# Editing a minibinder against archaeal fumarate hydratase

The target is an archaeal fumarate hydratase, or possibly one domain of it, an enzyme that interconverts fumarate and malate. The site combines exposed strands with glycine-rich loops and parts of neighbouring helices.

Target sequence: MKMEINSPLSEKKVKDLSLGQKVEVSGDILTARDKAHQRILNQFDLPFELDNQIIYHCGPLVSEEKENYKIISAGPTTSTRLSEFIPQILEKHEIRAFIGKGGLKKEAIESLKNNNCLYLSYTGGAGALAAKSIKRVKDVFWLDLGIPEAVWKLEIERLPCIVSIDTDGQTLYHV

Starting minibinder, 65 residues: MSELEQIMEKMAKRGQKEAAKLLYQIYYGYEDEEDKREAAEALYEHAKEEGNEDLAESLYNYLYQ

The predicted pose of the binder on its target:
Amino acid sequence: MKMEINSPLSEKKVKDLSLGQKVEVSGDILTARDKAHQRILNQFDLPFELDNQIIYHCGPLVSEEKENYKIISAGPTTSTRLSEFIPQILEKHEIRAFIGKGGLKKEAIESLKNNNCLYLSYTGGAGALAAKSIKRVKDVFWLDLGIPEAVWKLEIERLPCIVSIDTDGQTLYHV
Amino acid sequence: MSELEQIMEKMAKRGQKEAAKLLYQIYYGYEDEEDKREAAEALYEHAKEEGNEDLAESLYNYLYQ
Repeated sequence: MKMEINSPLSEKKVKDLSLGQKVEVSGDILTARDKAHQRILNQFDLPFELDNQIIYHCGPLVSEEKENYKIISAGPTTSTRLSEFIPQILEKHEIRAFIGKGGLKKEAIESLKNNNCLYLSYTGGAGALAAKSIKRVKDVFWLDLGIPEAVWKLEIERLPCIVSIDTDGQTLYHV
Repeated sequence: MSELEQIMEKMAKRGQKEAAKLLYQIYYGYEDEEDKREAAEALYEHAKEEGNEDLAESLYNYLYQ
């Protein structure tokens, strides 16, 4: 039986999860790619909350239909190149998990450990399948960055993941 | 001109404005070729579900030829 975990996530919950554990993620998540990470670092006040939240490394493909949004693809982007942002972001915000693919560089892994943060790898395959986990687009921020770079607040249900870097800094990735 | 850009131009010429916009997002919004192909695969499945045979055929040729 896969364990379900819900955003927002507590520090206690993430410490109870083990390397290699299969989980299904539900609740609200925020998407972010390169430009969103950079803007998070450079702003005093954010229009969204990051404490106890999950950041999904994803630039979704989005159809805009008469003031509504439909997510057509929501597969993860490669997390590795985002590693350089993570230590500085975690100094300021108590993010509980990042979801992505490809793992993280050593400095980011150490930062996750020091800040009680998980890294979860999406295991569902195709981006169309990831989009099926999305129940609703709740909000969008920073559309001026372009649709894939904007921060999308998504309500998701049972997104399949694995704990691929735990809060002890242990990793399934070959570094 | 890239294959995705050619498909985008074809969809625009055929009056498929929404398809052209989605192809624009794929072509300009993703730097990694793997991410572009994954998004194109999702758009292909979407086109099939919507009955958009023109877009689906174009994406099939891009993805699988």

The binder presents its second and third helices and the loop between them. Each mutant is built on, and compared with, the baseline, meaning the best design so far. All structures and binding changes here are computational predictions, not experimental observations.

## 1. p.Glu38Gly

With p.Glu38Gly, predicted affinity is essentially unchanged, and the starting design remains the baseline. Binder Glu38, in helix 3, lies against target Gly127 and hydrogen-bonds to its backbone, whereas glycine only grazes target Ser73. The glutamate's contacts apparently bring little net benefit.

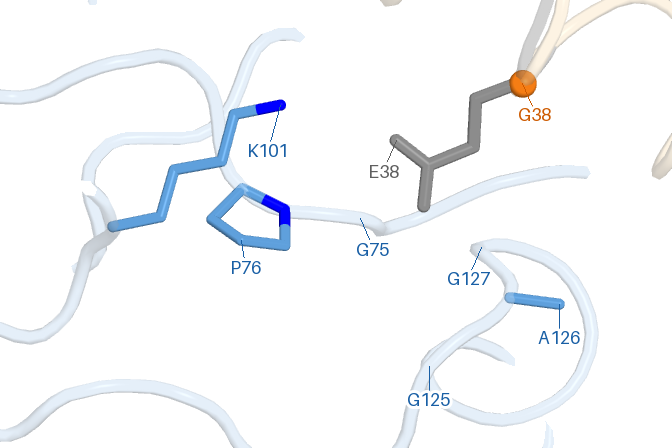
p.Glu38Gly near target Lys101 and Gly127, with the old side chain gray, the new orange and target residues blue. Dashes in these pictures mark polar contacts in a single prediction; some don't hold up in repeat predictions, and the text doesn't count them.

## 2. p.Tyr30Ile and p.Ala42Tyr

Combining p.Tyr30Ile and p.Ala42Tyr makes the design less likely to bind, by the model. Isoleucine in the binder's loop loses tyrosine's hydrogen bonds to the backbone of target Gly59 and Leu61. In helix 3, the bulky binder Tyr42 trades target Ile72 and Ala128 for Ala126 and Gly127, and hydrogen bonds to target Arg33 and Gly127 disappear elsewhere. Either edit could be responsible.

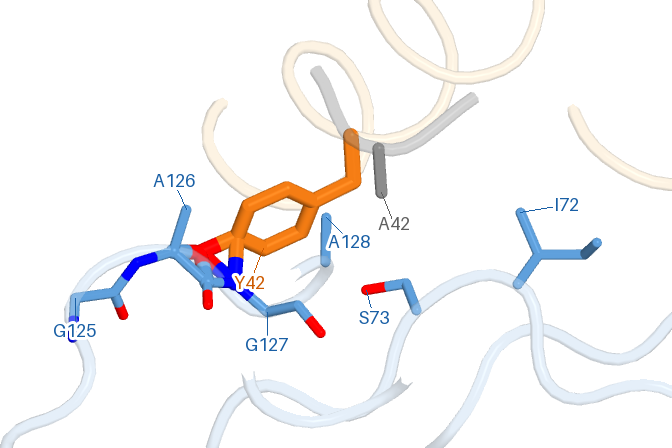
p.Ala42Tyr beside target Ile72, Ser73 and Ala128.

## 3. p.Met8Tyr, p.Lys13Ala, p.His46Tyr and p.Glu50Gln

This mutant carries p.Met8Tyr, p.Lys13Ala, p.His46Tyr and p.Glu50Gln; predicted affinity rises, and all four enter the baseline. Binder Tyr46, in helix 3, keeps histidine's packing against target Lys70 and Ile72 and adds hydrogen bonds to target Ser63 and Glu65. The other new residues make no lasting target contact, so tyrosine's longer reach is a plausible cause, though it is not isolated.

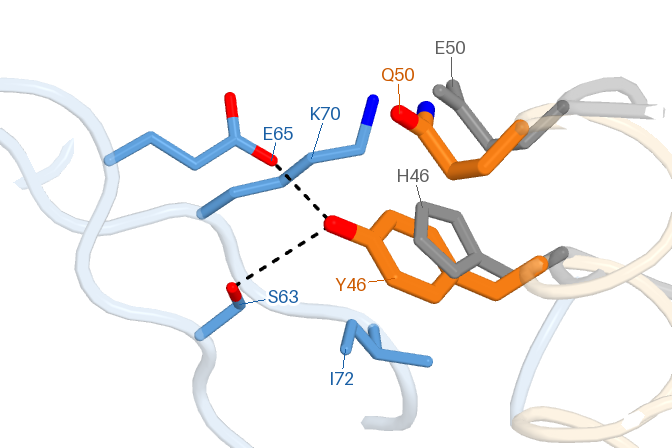
p.His46Tyr and p.Glu50Gln with target Ser63, Glu65, Lys70 and Ile72.

## 4. p.Glu38Lys and p.Tyr46Gly

With p.Glu38Lys and p.Tyr46Gly, predicted affinity falls steeply. Glycine gives up all of the tyrosine's contacts, and binder Leu22 loses target Ile72. Binder Lys38 drops the bond to target Gly127 and may also be repelled by target Lys101.

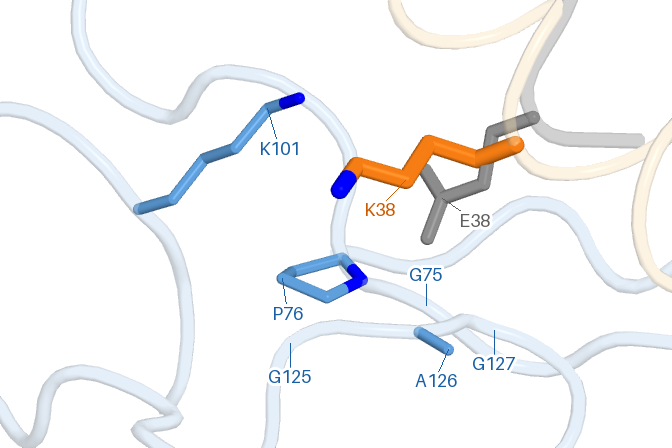
p.Glu38Lys near target Lys101 and Gly127.

## 5. p.Tyr30Asp and p.Tyr46Ile

The p.Tyr30Asp and p.Tyr46Ile mutant is far less likely to bind, by the model. It cannot be placed reliably, so its contacts are unknown. Removing two tyrosines that both pack and hydrogen-bond may leave too little to orient it.

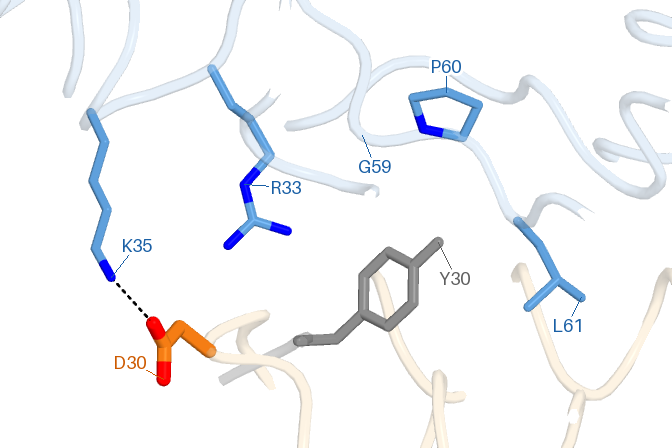
p.Tyr30Asp with target Arg33, Gly59 and Leu61.

## 6. p.Leu22Phe and p.Glu49Asp

After p.Leu22Phe and p.Glu49Asp, predicted affinity falls sharply. Binder Phe22, in helix 2, keeps leucine's contacts with target Leu61, Ser63 and Ile72 and adds Val62, while binder Glu38 gains a salt bridge to target Lys101. However, binder Tyr46 loses target Ser63 and Lys70, and position 49 no longer brushes that lysine. The larger ring may be crowding its neighbours.

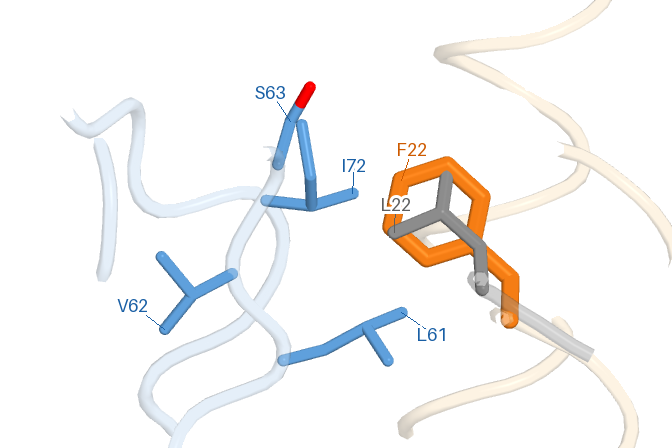
p.Leu22Phe against target Leu61, Val62, Ser63 and Ile72.

## 7. p.Asp32Glu, p.Leu43Ala, p.Tyr46Glu and p.Glu49Ser

Together, p.Asp32Glu, p.Leu43Ala, p.Tyr46Glu and p.Glu49Ser leave predicted affinity about level, and none is kept. Binder Glu46 still meets target Ile72 and forms a salt bridge with target Lys70. That may offset losing tyrosine's hydrogen bonds and some of binder Leu22's packing. The other edited positions had only marginal contacts.

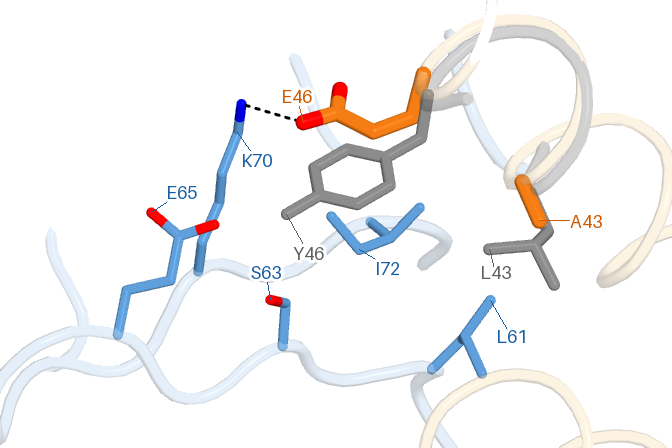
p.Tyr46Glu and p.Leu43Ala with target Leu61, Lys70 and Ile72.

## 8. p.Leu43Trp and p.Tyr46Met

Introducing p.Leu43Trp and p.Tyr46Met makes binding much less likely, by the model, and no dependable complex emerges. Binder Leu43 only skims target Leu61 and Ile72, but tryptophan may be too large there, and methionine lacks tyrosine's hydroxyl.

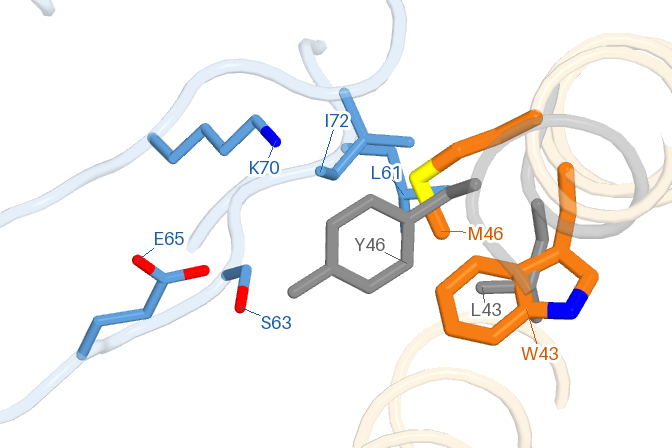
p.Tyr46Met and p.Leu43Trp with target Leu61, Glu65 and Ile72.

## 9. p.Glu38Asp

With p.Glu38Asp alone, predicted affinity rises greatly, giving a new baseline. Aspartate keeps the hydrogen bond to the backbone of target Gly127, while its packing shifts from that residue to target Ala126. One methylene shorter, it probably fits this loop with less strain and less flexibility to surrender.

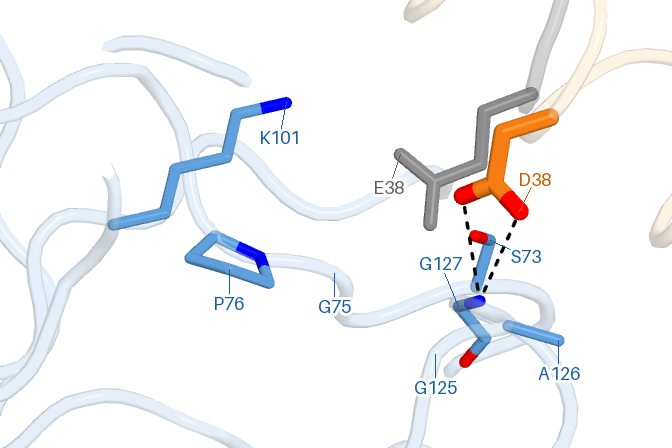
p.Glu38Asp beside target Ala126 and Gly127.

## 10. p.Asp38Tyr

The p.Asp38Tyr mutant is far less likely to bind, by the model. Tyrosine loses target Ala126 and Gly127 and merely brushes target Ser73 and Lys101. A hydrogen bond gained between binder Asp35 and target Thr77 does not compensate. The ring seems unable to sit where the compact carboxylate does.

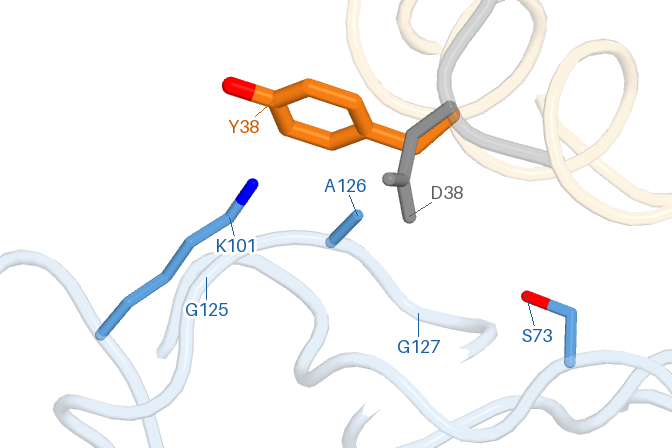
p.Asp38Tyr near target Ser73, Lys101 and Gly127.

## 11. p.Gln25Phe and p.Asp38Thr

When p.Gln25Phe accompanies p.Asp38Thr, predicted affinity falls a long way. In helix 2, phenylalanine retains target Ile147 but loses glutamine's packing with target Leu61 and its bond to the Val62 backbone. Threonine loses the bond to target Gly127. New contacts elsewhere, with target Pro148, Arg33 and Thr77, apparently cannot cover these losses.

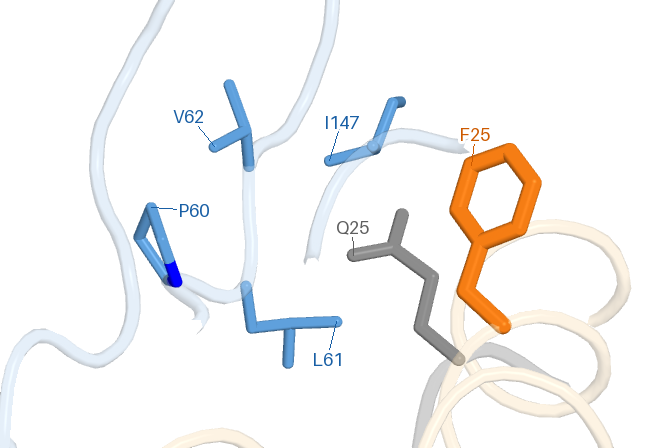
p.Gln25Phe with target Leu61, Val62 and Ile147.

## 12. p.Leu22Ser, p.Asp35Thr, p.Leu43Glu and p.Tyr46Ile

Carrying p.Leu22Ser, p.Asp35Thr, p.Leu43Glu and p.Tyr46Ile, this mutant is much less likely to bind, by the model, and its placement is uncertain. Two leucines facing hydrophobic target Leu61 and Ile72 turn polar, the charge paired with target Lys101 goes, and so does the tyrosine. Any of these could contribute.

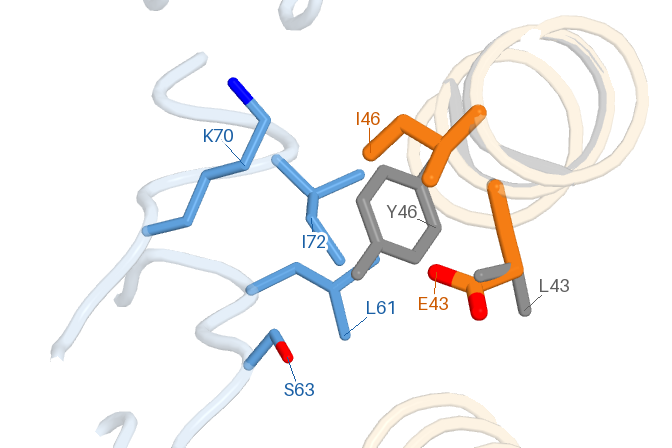
p.Tyr46Ile and p.Leu43Glu, laid onto the earlier design's pose, with target Leu61, Lys70 and Ile72.

## 13. p.Asp38Gln and p.Ala42Met

With p.Asp38Gln and p.Ala42Met, predicted affinity falls heavily. Methionine keeps alanine's contacts and also reaches target Gly127, while glutamine loses aspartate's hold on target Ala126 and Gly127. That loss is a likely cause, although crowding by methionine cannot be excluded.

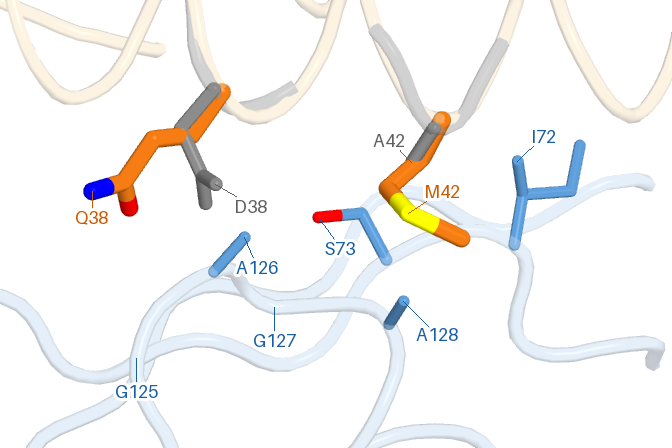
p.Ala42Met and p.Asp38Gln with target Ile72, Ala126, Gly127 and Ala128.

## 14. p.Leu22Phe, p.Tyr30Leu, p.Asp38Pro and p.Glu45Thr

The edits p.Leu22Phe, p.Tyr30Leu, p.Asp38Pro and p.Glu45Thr make binding far less likely, by the model. There is no trustworthy arrangement to inspect. The side chains that bonded to the backbone of target Gly59, Leu61 and Gly127 are gone, and proline may distort the binder's third helix.

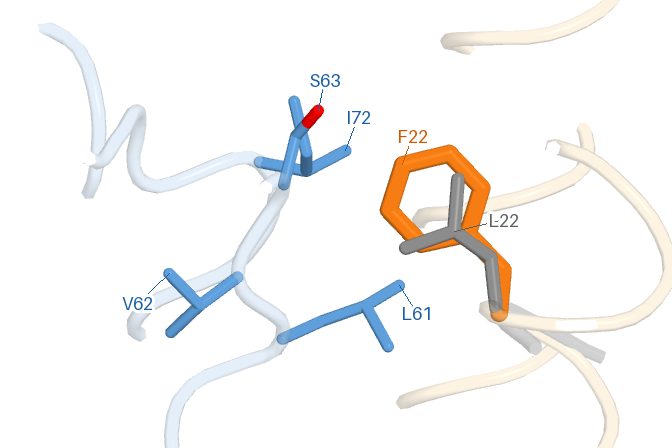
p.Leu22Phe with target Leu61, Ser63 and Ile72.

## 15. p.Arg14Leu and p.Asp35Glu

With p.Arg14Leu and p.Asp35Glu, predicted affinity rises, and both join the baseline. Binder position 35, in helix 3, exchanges a salt bridge with target Lys101 for packing and a hydrogen bond at target Thr77, while binder Tyr46 loses its bond to target Ser63. Glutamate's length may help, but so might binder Leu14, despite having no stable target contact from helix 1.

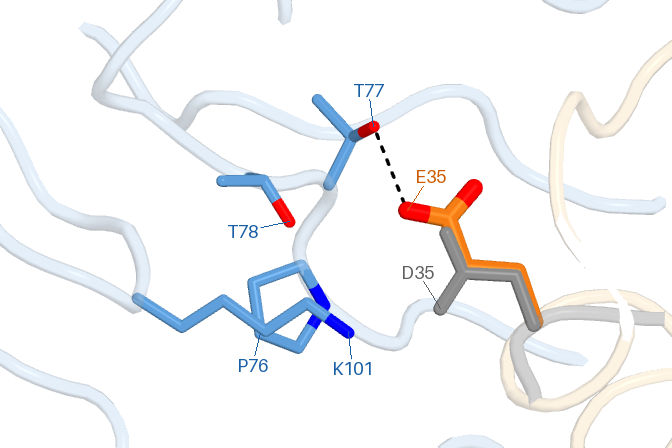
p.Asp35Glu near target Thr77 and Lys101.

## 16. p.Tyr46Glu

On its own, p.Tyr46Glu leaves the design about as likely to bind, by the model, so tyrosine stays. Glutamate keeps the packing against target Ile72, and its salt bridge to target Lys70 seems a fair exchange for the hydrogen bond to target Glu65.

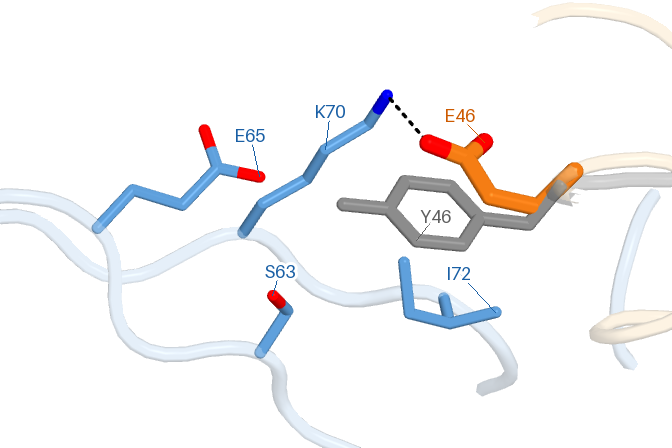
p.Tyr46Glu among target Glu65, Lys70 and Ile72.

## 17. p.Glu45Ile

After p.Glu45Ile, predicted affinity holds steady and the baseline stands. Binder Glu45 has no persistent target contact, and isoleucine only grazes target Ala128. This helix 3 position appears too peripheral for added hydrophobic surface to matter.

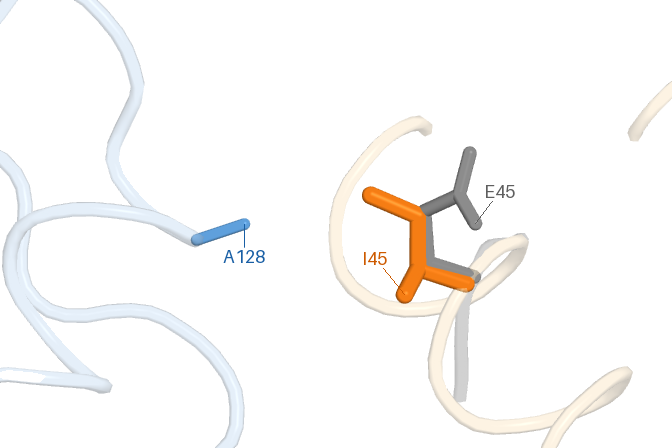
p.Glu45Ile near target Ala128.

## 18. p.Ala42Gln and p.Tyr46Glu

Pairing p.Ala42Gln with p.Tyr46Glu brings a large fall in predicted affinity. Binder Glu46 makes the same contacts as when it was tolerated alone, which points to the glutamine. Binder Gln42 loses target Ala128, and binder Leu22 loses target Ile72, suggesting that a longer polar side chain disturbs the close fit alanine allows.

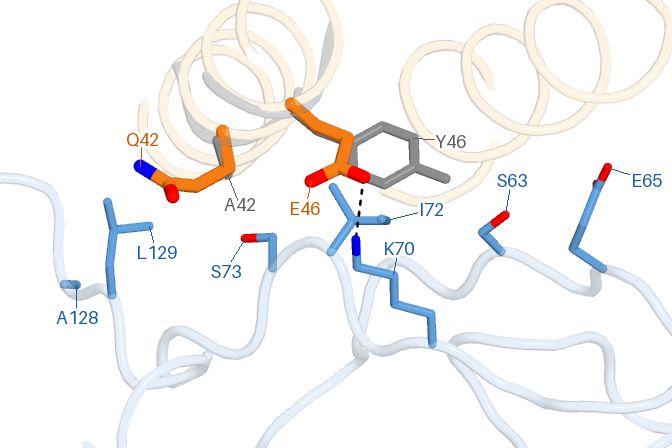
p.Ala42Gln and p.Tyr46Glu with target Lys70, Ile72, Ser73 and Ala128.

## 19. p.Gln6Glu, p.Gln25Glu, p.Asp38Glu and p.Tyr46Lys

The mutant with p.Gln6Glu, p.Gln25Glu, p.Asp38Glu and p.Tyr46Lys is far less likely to bind, by the model. Binder Glu25 and Glu38 lose the backbone bonds to target Val62 and Gly127, while binder Glu6 stays off the interface. Binder Lys46 pairs with target Glu65 but sits near the like charge of target Lys70. Despite some contacts gained elsewhere, undoing the aspartate probably explains much of the fall.

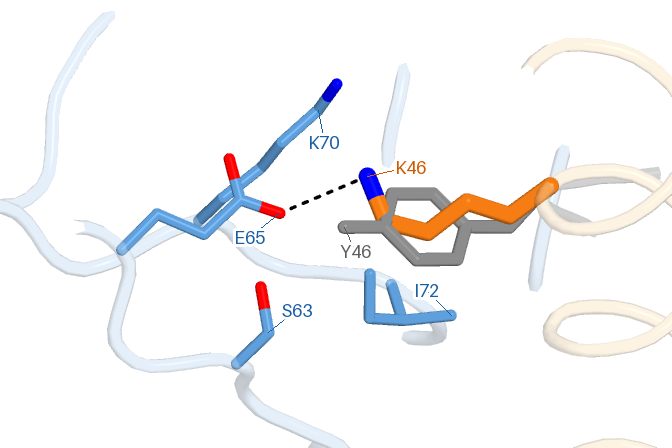
p.Tyr46Lys among target Glu65, Lys70 and Ile72.

## The final design and what the target wants

The best design is mutant 15, which is far more likely to bind than the start, by the model. It carries p.Met8Tyr, p.Lys13Ala, p.Arg14Leu, p.Asp35Glu, p.Glu38Asp, p.His46Tyr and p.Glu50Gln, and its interface is confidently predicted.

Final sequence: MSELEQIYEKMAALGQKEAAKLLYQIYYGYEDEEEKRDAAEALYEYAKEQGNEDLAESLYNYLYQ

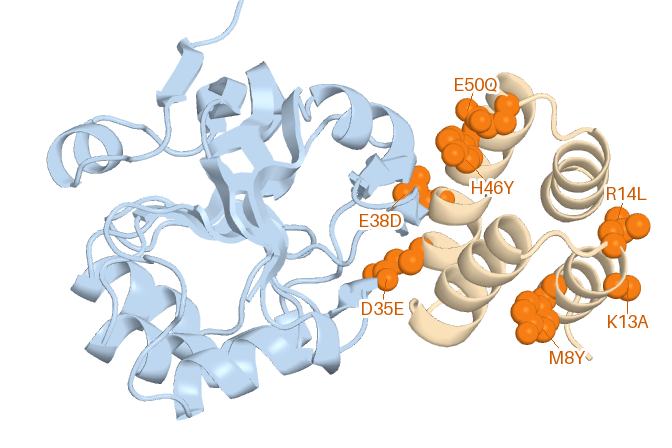
The final complex, with the target pale blue, the binder pale orange and side chains that differ from the start as orange spheres.

The predictions favor a binder that hydrogen-bonds to the target's exposed backbone. The clearest preference is a short carboxylate, binder Asp38, against target Ala126 and Gly127. Binder Gln25 and Tyr30 serve the backbone of target Gly59, Leu61 and Val62, though they were replaced only alongside other edits.

They also favor modest hydrophobic side chains over target Leu61 and Ile72, supplied by binder Leu22, Ile26 and the small Ala42. Binder position 46 accepts tyrosine or glutamate, each combining packing with a polar partner, and binder Glu35 at target Thr77 may help.

The changes to avoid, on these predictions, are replacing binder Asp38 and enlarging Ala42. With less certainty, so are giving up the bonds made by binder Gln25 or Tyr30, and putting aromatic or polar residues at binder positions 22 and 43.